# Side-chain recognition between a nanobody and a four-helix bundle copper-binding protein

The target was a four-helix bundle copper-binding protein: MALTQIDHVSEDEEMQECIDSCLECAQACEWCADECADEGEEMAECLRLCRDVADLVSLHARFMARNSGYSSDVAAITADACEECADECEQHDAEHCQVCADVLRDCAETCRNMASA

The starting design was a nanobody: EVQLVESGGGVVQPGGSLRLSCAASGSSASPRVMYWYRQAAGIERELIATILFGGVAKYVDSVKGRFTISRDNSENTMYLQMNSLRAEDTGLYYCAAARINGFRPVFYWGQGTLVTVSS

The predicted pose of the binder on its target:
């Protein structure tokens, strides 16, 4: 990842992992939300949470890249959102929901680690 | 792109054990979420285990307590320890990972390794 080549990121293994998981999570959530848009109101909550999480993980990656003083606070909020979104996605049998949930759980873990740092 | 290669399949008696390996390679970082699937003759592939980058695992009920998924991220390798094997465990075992760094996820699959449980 190009972001992991930034000096303060390249010297912090936990930050590298979090950036990687956040960027993957943003893509998975956008994909999941797009699939949900065709599946009616049963999927509406999943769609809304996926779009919110895609924004949060993207923002968090940007804050890590510029070494923002708000990064750890955003990490905490983002971890909570990823877990809530994963809980919602896991309730649905669709492949896009189950794959997205796995990615969300991974991302929540890396974001939680950055919030504790 | 990710290449996945399974190994460790073979013929084993009921009650026996096997350990499957899945080596991941390519120019990208190790896949963050990885899976084991299996396919018996004439049946669709079924997911049996999932592992996150940090080692957290999920299993379907039919293998819980008998199978253990694990990974070594420094070696880009995932494992499936299969204990107390039954005839119904016979099938092709595939490792899989999703590439989610583009417009749409694409699942990458290994070639499969055959596990035969017979007397």
């Amino acid at each position: 990842m190009a972001l992991t080549q930034i000096d303060h990121v390249s010297e912090d293994e936990e930050m590298q992992e979090c950036i990687d998981s956040c960027l993957e999570c943003a893509q998975a959530c956008e994909w999941c939300a797009d699939e949900c848009a065709d599946e009616g109101e049963e999927m509406a909550e999943c769609l809304r949470l996926c779009r919110d999480v895609a924004d949060l993980v993207s923002l968090h990656a940007r804050f890590m890249a510029r070494n923002s003083g708000y990064s750890s606070d955003v990490a905490a909020i983002t971890a909570d959102a990823c877990e809530e979104c994963a809980d919602e996605c896991e309730q649905h049998d669709a492949e896009h929901c189950q794959v997205c949930a796995d990615v969300l759980r991974d991302c929540a873990e890396t974001c939680r680690n950055m919030a504790s740092a | 792109e990710v290449q996945l290669v399974e190994s460790g399949g073979g013929v084993v008696q009921p009650g026996g054990s096997l350990r499957l390996s899945c080596a991941a390679s390519g120019s990208s970082a190790s896949p963050r979420v990885m899976y084991w699937y299996r396919q018996a003759a004439g049946i669709e592939r079924e997911l049996i285990a999932t592992i996150l980058f940090g080692g957290v695992a999920k299993y379907v009920d039919s293998v819980k307590g008998r199978f253990t998924i694990s990974r070594d991220n420094s070696e880009n390798t995932m494992y499936l320890q299969m204990n107390s094997l039954r005839a119904e465990d016979t099938g092709l075992y595939y490792c899989a990972a999703a590439r989610i760094n583009g417009f749409r996820p694409v699942f990458y699959w290994g070639q499969g390794t055959l596990v035969t449980v017979s007397s």

Numbering runs sequentially along each chain and follows no antibody scheme. All structures were predicted, and the binding outcomes were computed from them, not measured.

The nanobody sat across an acidic, helical surface. Its R32, in CDR1, formed salt bridges with target E17 and D106, while its V33, Y35, L52 and K58 gathered around target D102. From CDR3, I100 rested against target E24, Q27 and A28, P105 against target W31, and F107 against target V99. Each round made one mutation in the parent, the best design up to that point.

## Round 1: R to Q at position 32

Changing R to Q at position 32 was computed to be strongly unfavorable. Arginine had paired with target E17 and D106 and lain against S21 and E24. The variant had no reliable pose, plausibly because neutral glutamine cannot complement that acidic cluster.

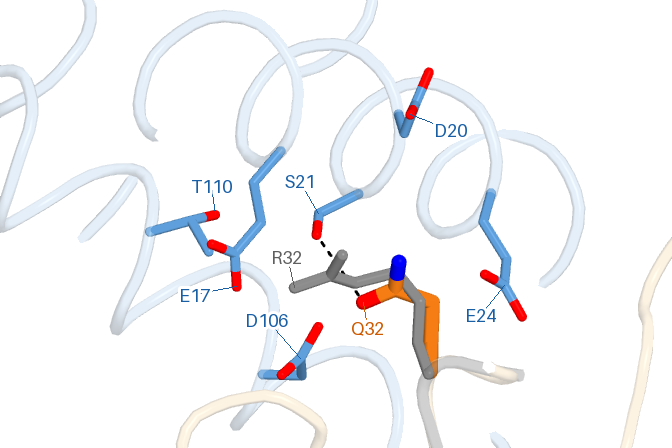
R (gray) to Q (orange) at position 32, with target E17, D20, S21, E24, D106 and T110 in blue. Throughout, dashed lines are the polar contacts of just the one model drawn; some don't hold up in repeat predictions, and the text doesn't count them.

## Round 2: T to Y at position 50

In CDR2, T to Y at position 50 was computed to be highly unfavorable. Threonine had only grazed target D102, and with tyrosine the nanobody could not be placed confidently. The ring may have lacked room.

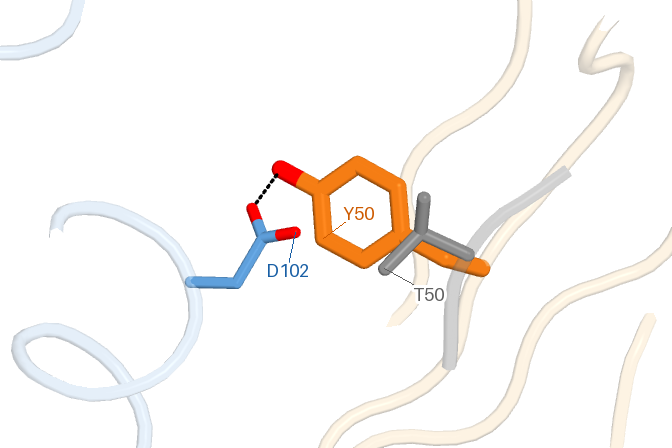
T to Y at position 50, with target D102.

## Round 3: V to S at position 56

V to S at position 56 was computed to be favorable and was carried forward. Valine had scarcely reached target E109, whereas serine hydrogen-bonded to it, a natural pairing of hydroxyl and carboxylate. Nearby, binder L52 shifted from target D102 to D106, binder Y35 settled against D102, and binder F53 gained a backbone hydrogen bond to D106.

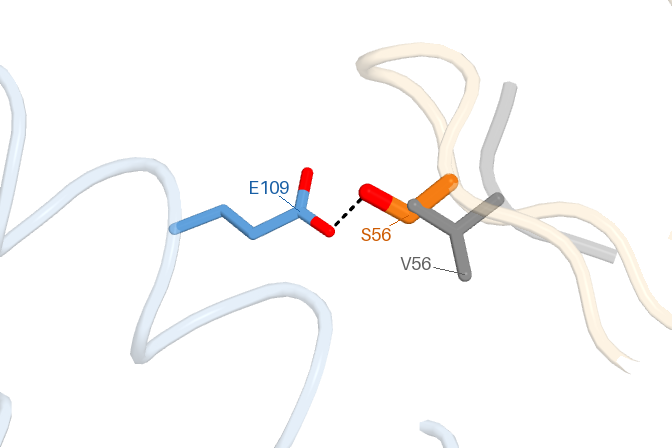
V to S at position 56, with target E109.

## Round 4: L to W at position 52

A strongly unfavorable result was computed for L to W at position 52. Leucine had fitted against target R105 and D106. Tryptophan gave no dependable pose, suggesting that the indole was too bulky.

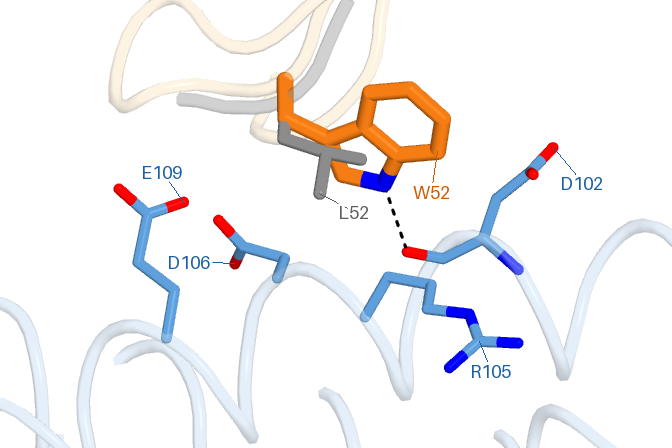
L to W at position 52, with target D102, R105, D106 and E109.

## Round 5: L to R at position 52

L to R at position 52 was computed to be unfavorable. Arginine preserved the packing against target R105 and D106 but brought its positive charge close to R105, probably causing repulsion. Binder I100 also lost contact with target V103.

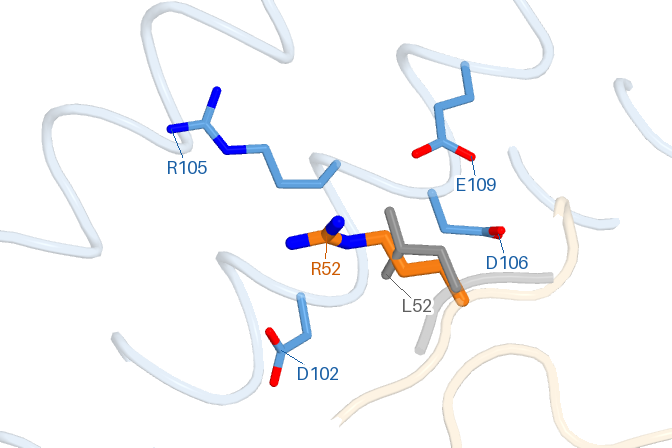
L to R at position 52, with target D102, R105, D106 and E109.

## Round 6: A to L at position 98

The CDR3 mutation A to L at position 98, computed to be strongly favorable, gave the next parent. Alanine had merely brushed target E24, while leucine reached target V99. This hydrophobic contact apparently outweighed the loss of packing between binder I100 and target A28.

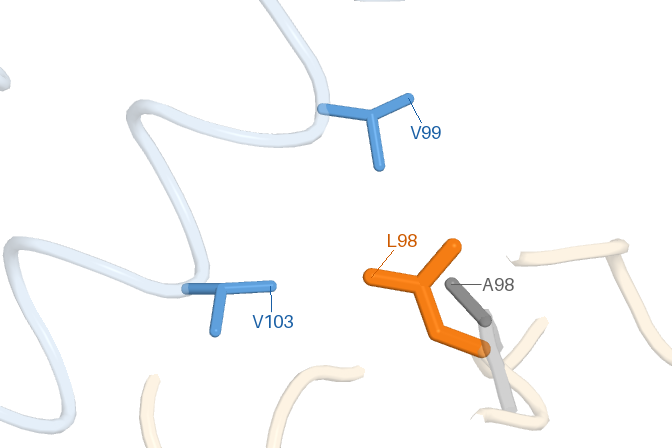
A to L at position 98, with target V99 and V103.

## Round 7: N to L at position 101

N to L at position 101 was computed to be favorable and was retained. Neither the parent's asparagine nor the leucine made much contact with target Q27, so the benefit may have come from loop rearrangement. Binder R99 gained a salt bridge to target E24, binder I100 regained target A28, and binder F103 formed a backbone hydrogen bond to Q27, although binder R32 stopped packing against E24.

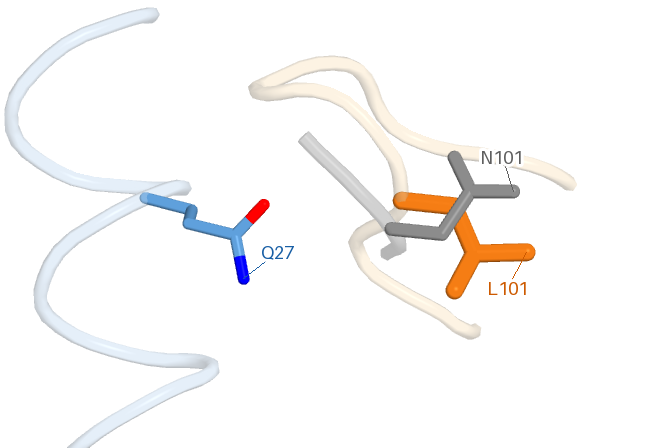
N to L at position 101, with target Q27.

## Round 8: L to E at position 52

For L to E at position 52, the computed effect was very unfavorable. Leucine's packing against target R105 and D106 disappeared, and the new carboxylate lay near target D102 and D106. With both charges present, this patch seemed to penalize a charged partner of either sign.

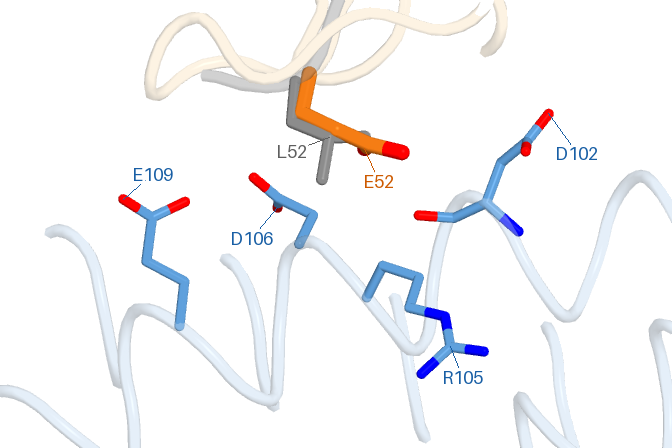
L to E at position 52, with target D102, R105, D106 and E109.

## Round 9: R to K at position 104

R to K at position 104 was computed to be essentially neutral, and the parent was kept. Arginine had leaned on target W31, which lysine hardly reached, suggesting that this contact contributed little.

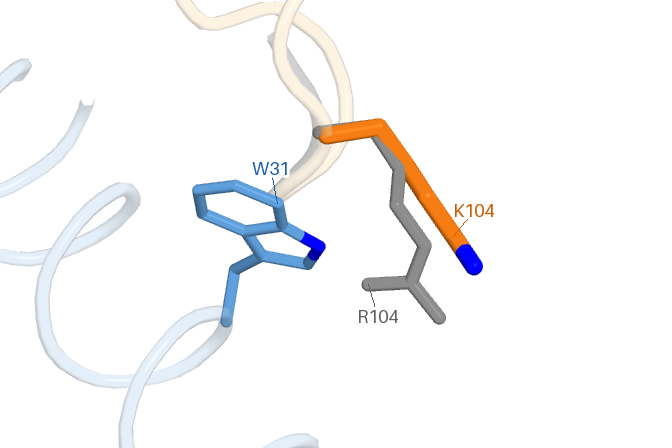
R to K at position 104, with target W31.

## Round 10: P to V at position 105

Mutating P to V at position 105 was computed to be sharply unfavorable. Valine still met target W31, but binder R99 lost its salt bridge to target E24, and binder F103 lost its hydrogen bond to target Q27 and its packing against E30. Proline's rigidity may have organized the loop.

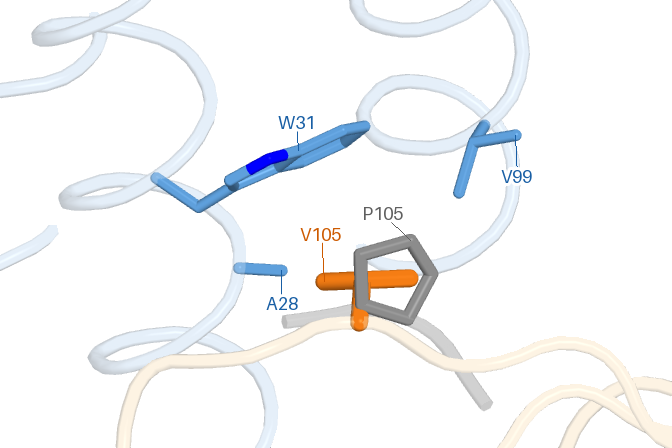
P to V at position 105, with target A28, W31 and V99.

## Round 11: R to Q at position 99

An unfavorable outcome was computed for R to Q at position 99. The salt bridge with target E24 dwindled to a glancing contact, pointing to a role for the charge. Binder I100 gained a backbone hydrogen bond to E24, but binder G102 lost its own to target Q27.

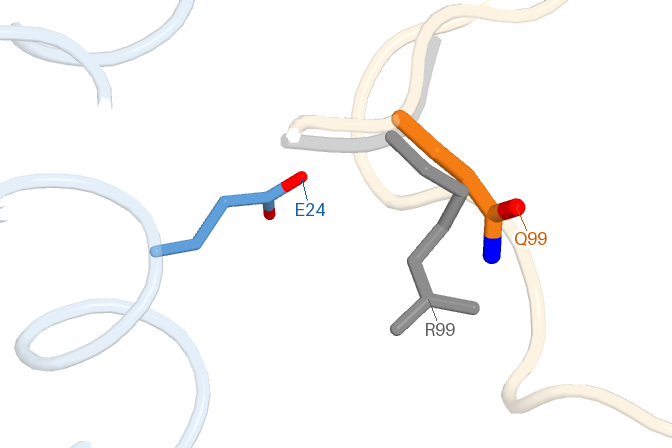
R to Q at position 99, with target E24.

## Round 12: V to L at position 33

V to L at position 33 was computed to be strongly unfavorable. Leucine kept valine's contact with target D102 and added V103 and D106, while binder I100 lost its hold on V103. The longer side chain may have crowded out a more useful interaction.

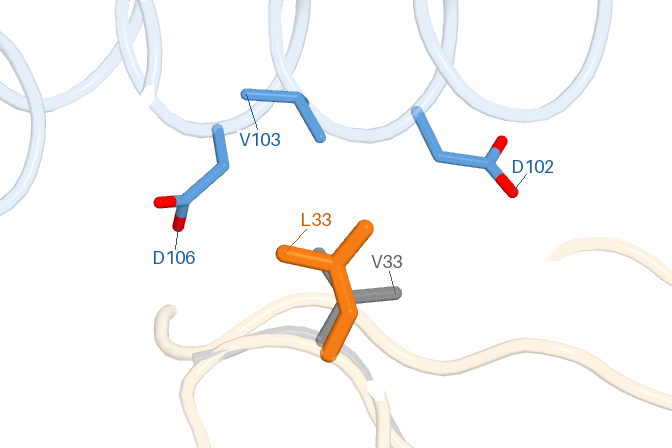
V to L at position 33, with target D102, V103 and D106.

## Round 13: I to R at position 100

The computed effect of I to R at position 100 was highly unfavorable. Isoleucine had nestled among target E24, Q27, A28 and V103. With arginine the nanobody adopted a different pose, in which this residue only skimmed E24. A long, charged side chain evidently fitted this partly nonpolar site poorly.

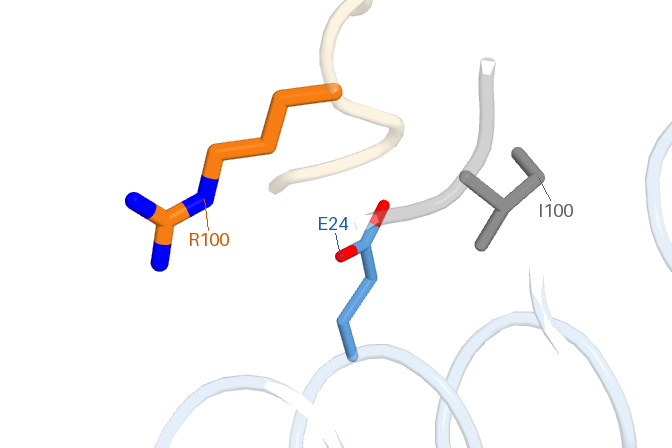
I to R at position 100, with target E24 and the parent overlaid on the new pose.

## Round 14: F to D at position 53

F to D at position 53 was computed to be unfavorable. Phenylalanine had lain against target E17 and made a backbone hydrogen bond to target D106. Aspartate kept neither interaction and placed a presumably repulsive negative charge beside E17.

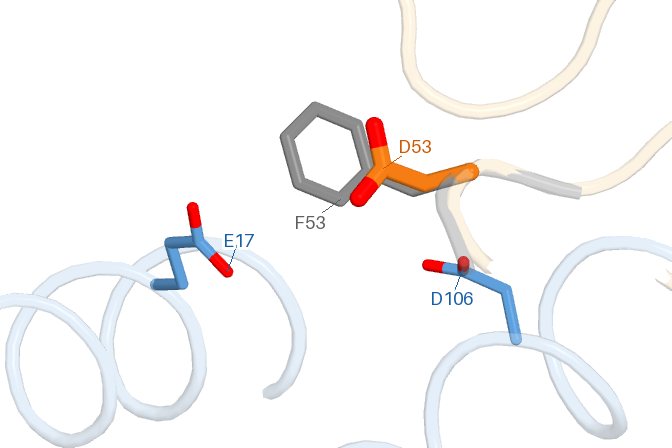
F to D at position 53, with target E17 and D106.

## Round 15: I to N at position 100

Changing I to N at position 100 was computed to be very unfavorable. Asparagine stayed against target E24 and Q27, even hydrogen-bonding to Q27, but gave up A28 and V103. Binder F53, R99 and F103 also lost polar interactions. The new hydrogen bond seemed a poor exchange for hydrophobic packing.

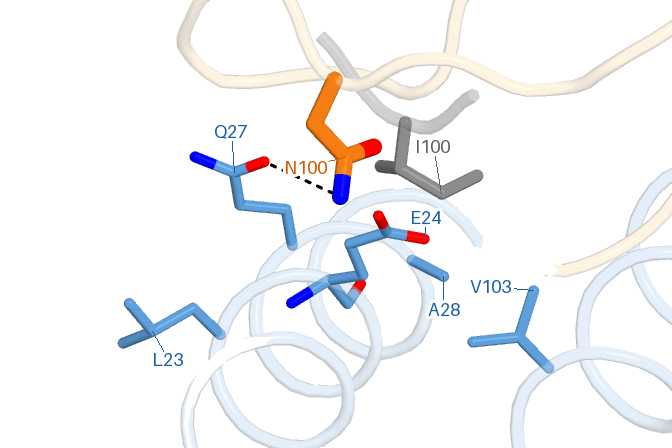
I to N at position 100, with target L23, E24, Q27, A28 and V103.

## Round 16: G to P at position 102

G to P at position 102 was computed to be strongly unfavorable. Glycine's backbone hydrogen bond to target Q27 vanished, as did binder R99's salt bridge to target E24 and binder R104's packing against target W31. Proline lacks an amide hydrogen and restricts the backbone, and either property could have been responsible.

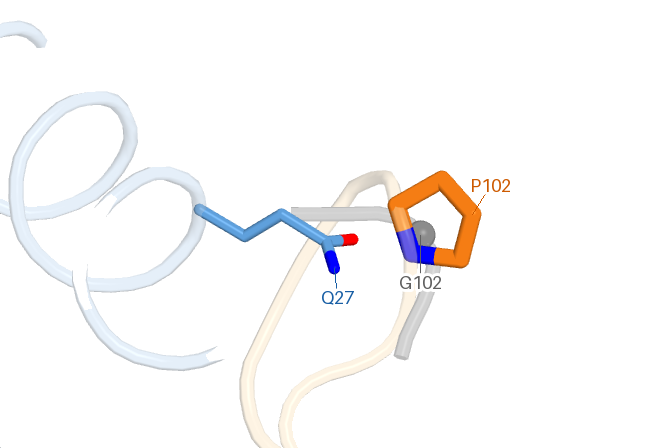
G to P at position 102, with target Q27.

## Round 17: F to M at position 107

For F to M at position 107, the computed result was unfavorable. The ring had covered target V99, whereas methionine found no lasting contact, perhaps because it is slimmer and more flexible.

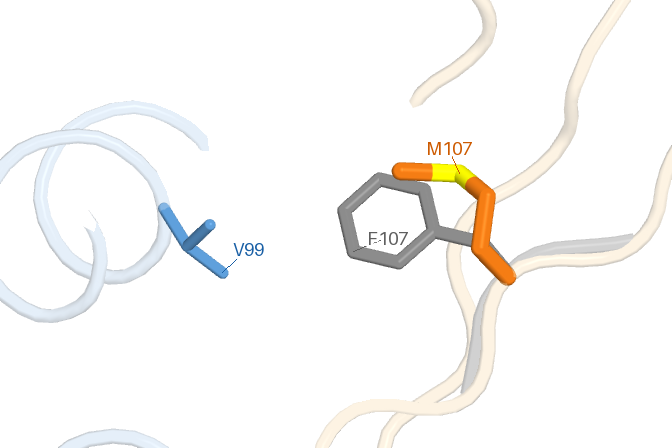
F to M at position 107, with target V99.

## Round 18: G to T at position 102

G to T at position 102 was computed to be about neutral and was not adopted. Threonine preserved the backbone hydrogen bond to target Q27, suggesting that the main chain mattered more here than glycine's small size.

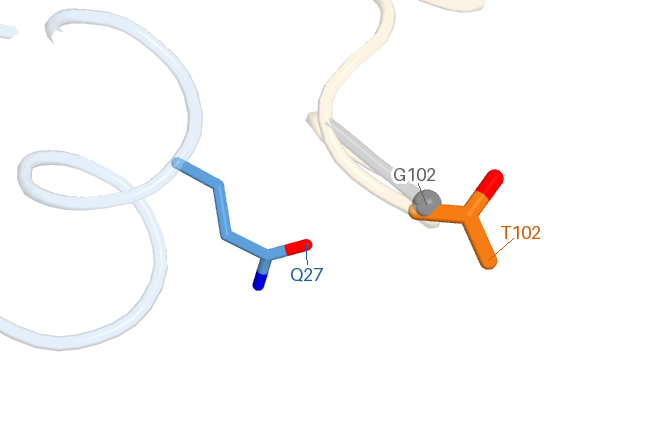
G to T at position 102, with target Q27.

## The design with S56, L98 and L101

The best design combined V to S at position 56, A to L at position 98 and N to L at position 101. Together these were computed to be strongly favorable relative to the start, and the interface was predicted with confidence.

Its sequence was: EVQLVESGGGVVQPGGSLRLSCAASGSSASPRVMYWYRQAAGIERELIATILFGGSAKYVDSVKGRFTISRDNSENTMYLQMNSLRAEDTGLYYCAALRILGFRPVFYWGQGTLVTVSS

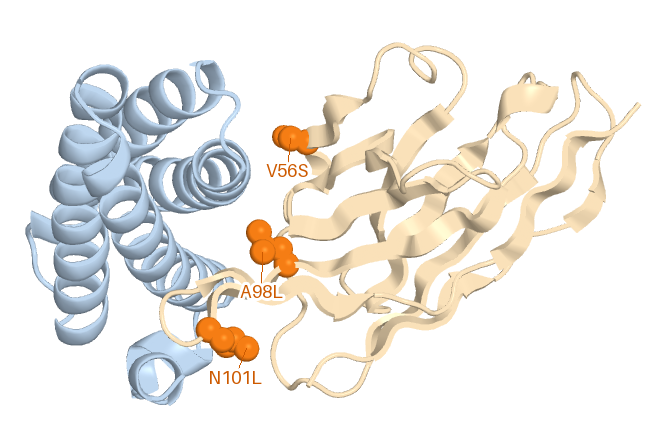
The whole complex, with the target pale blue, the nanobody pale orange and the side chains that differ from the start as orange spheres.

## What this target wants from a binder

The predictions favored a hydrophobic center in CDR3, with I100 against target A28 and V103, and L98 and F107 against target V99. They also favored leucine at 101, proline at 105 beside target W31, and a backbone at 102 able to hydrogen-bond to target Q27.

Around that center, they favored arginines at 32 and 99, facing target D106 and E24, and a small hydroxyl at 56 for target E109. Valine at 33, leucine at 52 and phenylalanine at 53 supplied nonpolar packing. Binder Y35 and K58 engaged target D102 in the models but were never varied.

The predictions argued against extra bulk at 33, 50 or 52, either charge at 52, an acid at 53, a polar or charged side chain at 100, and proline at 102.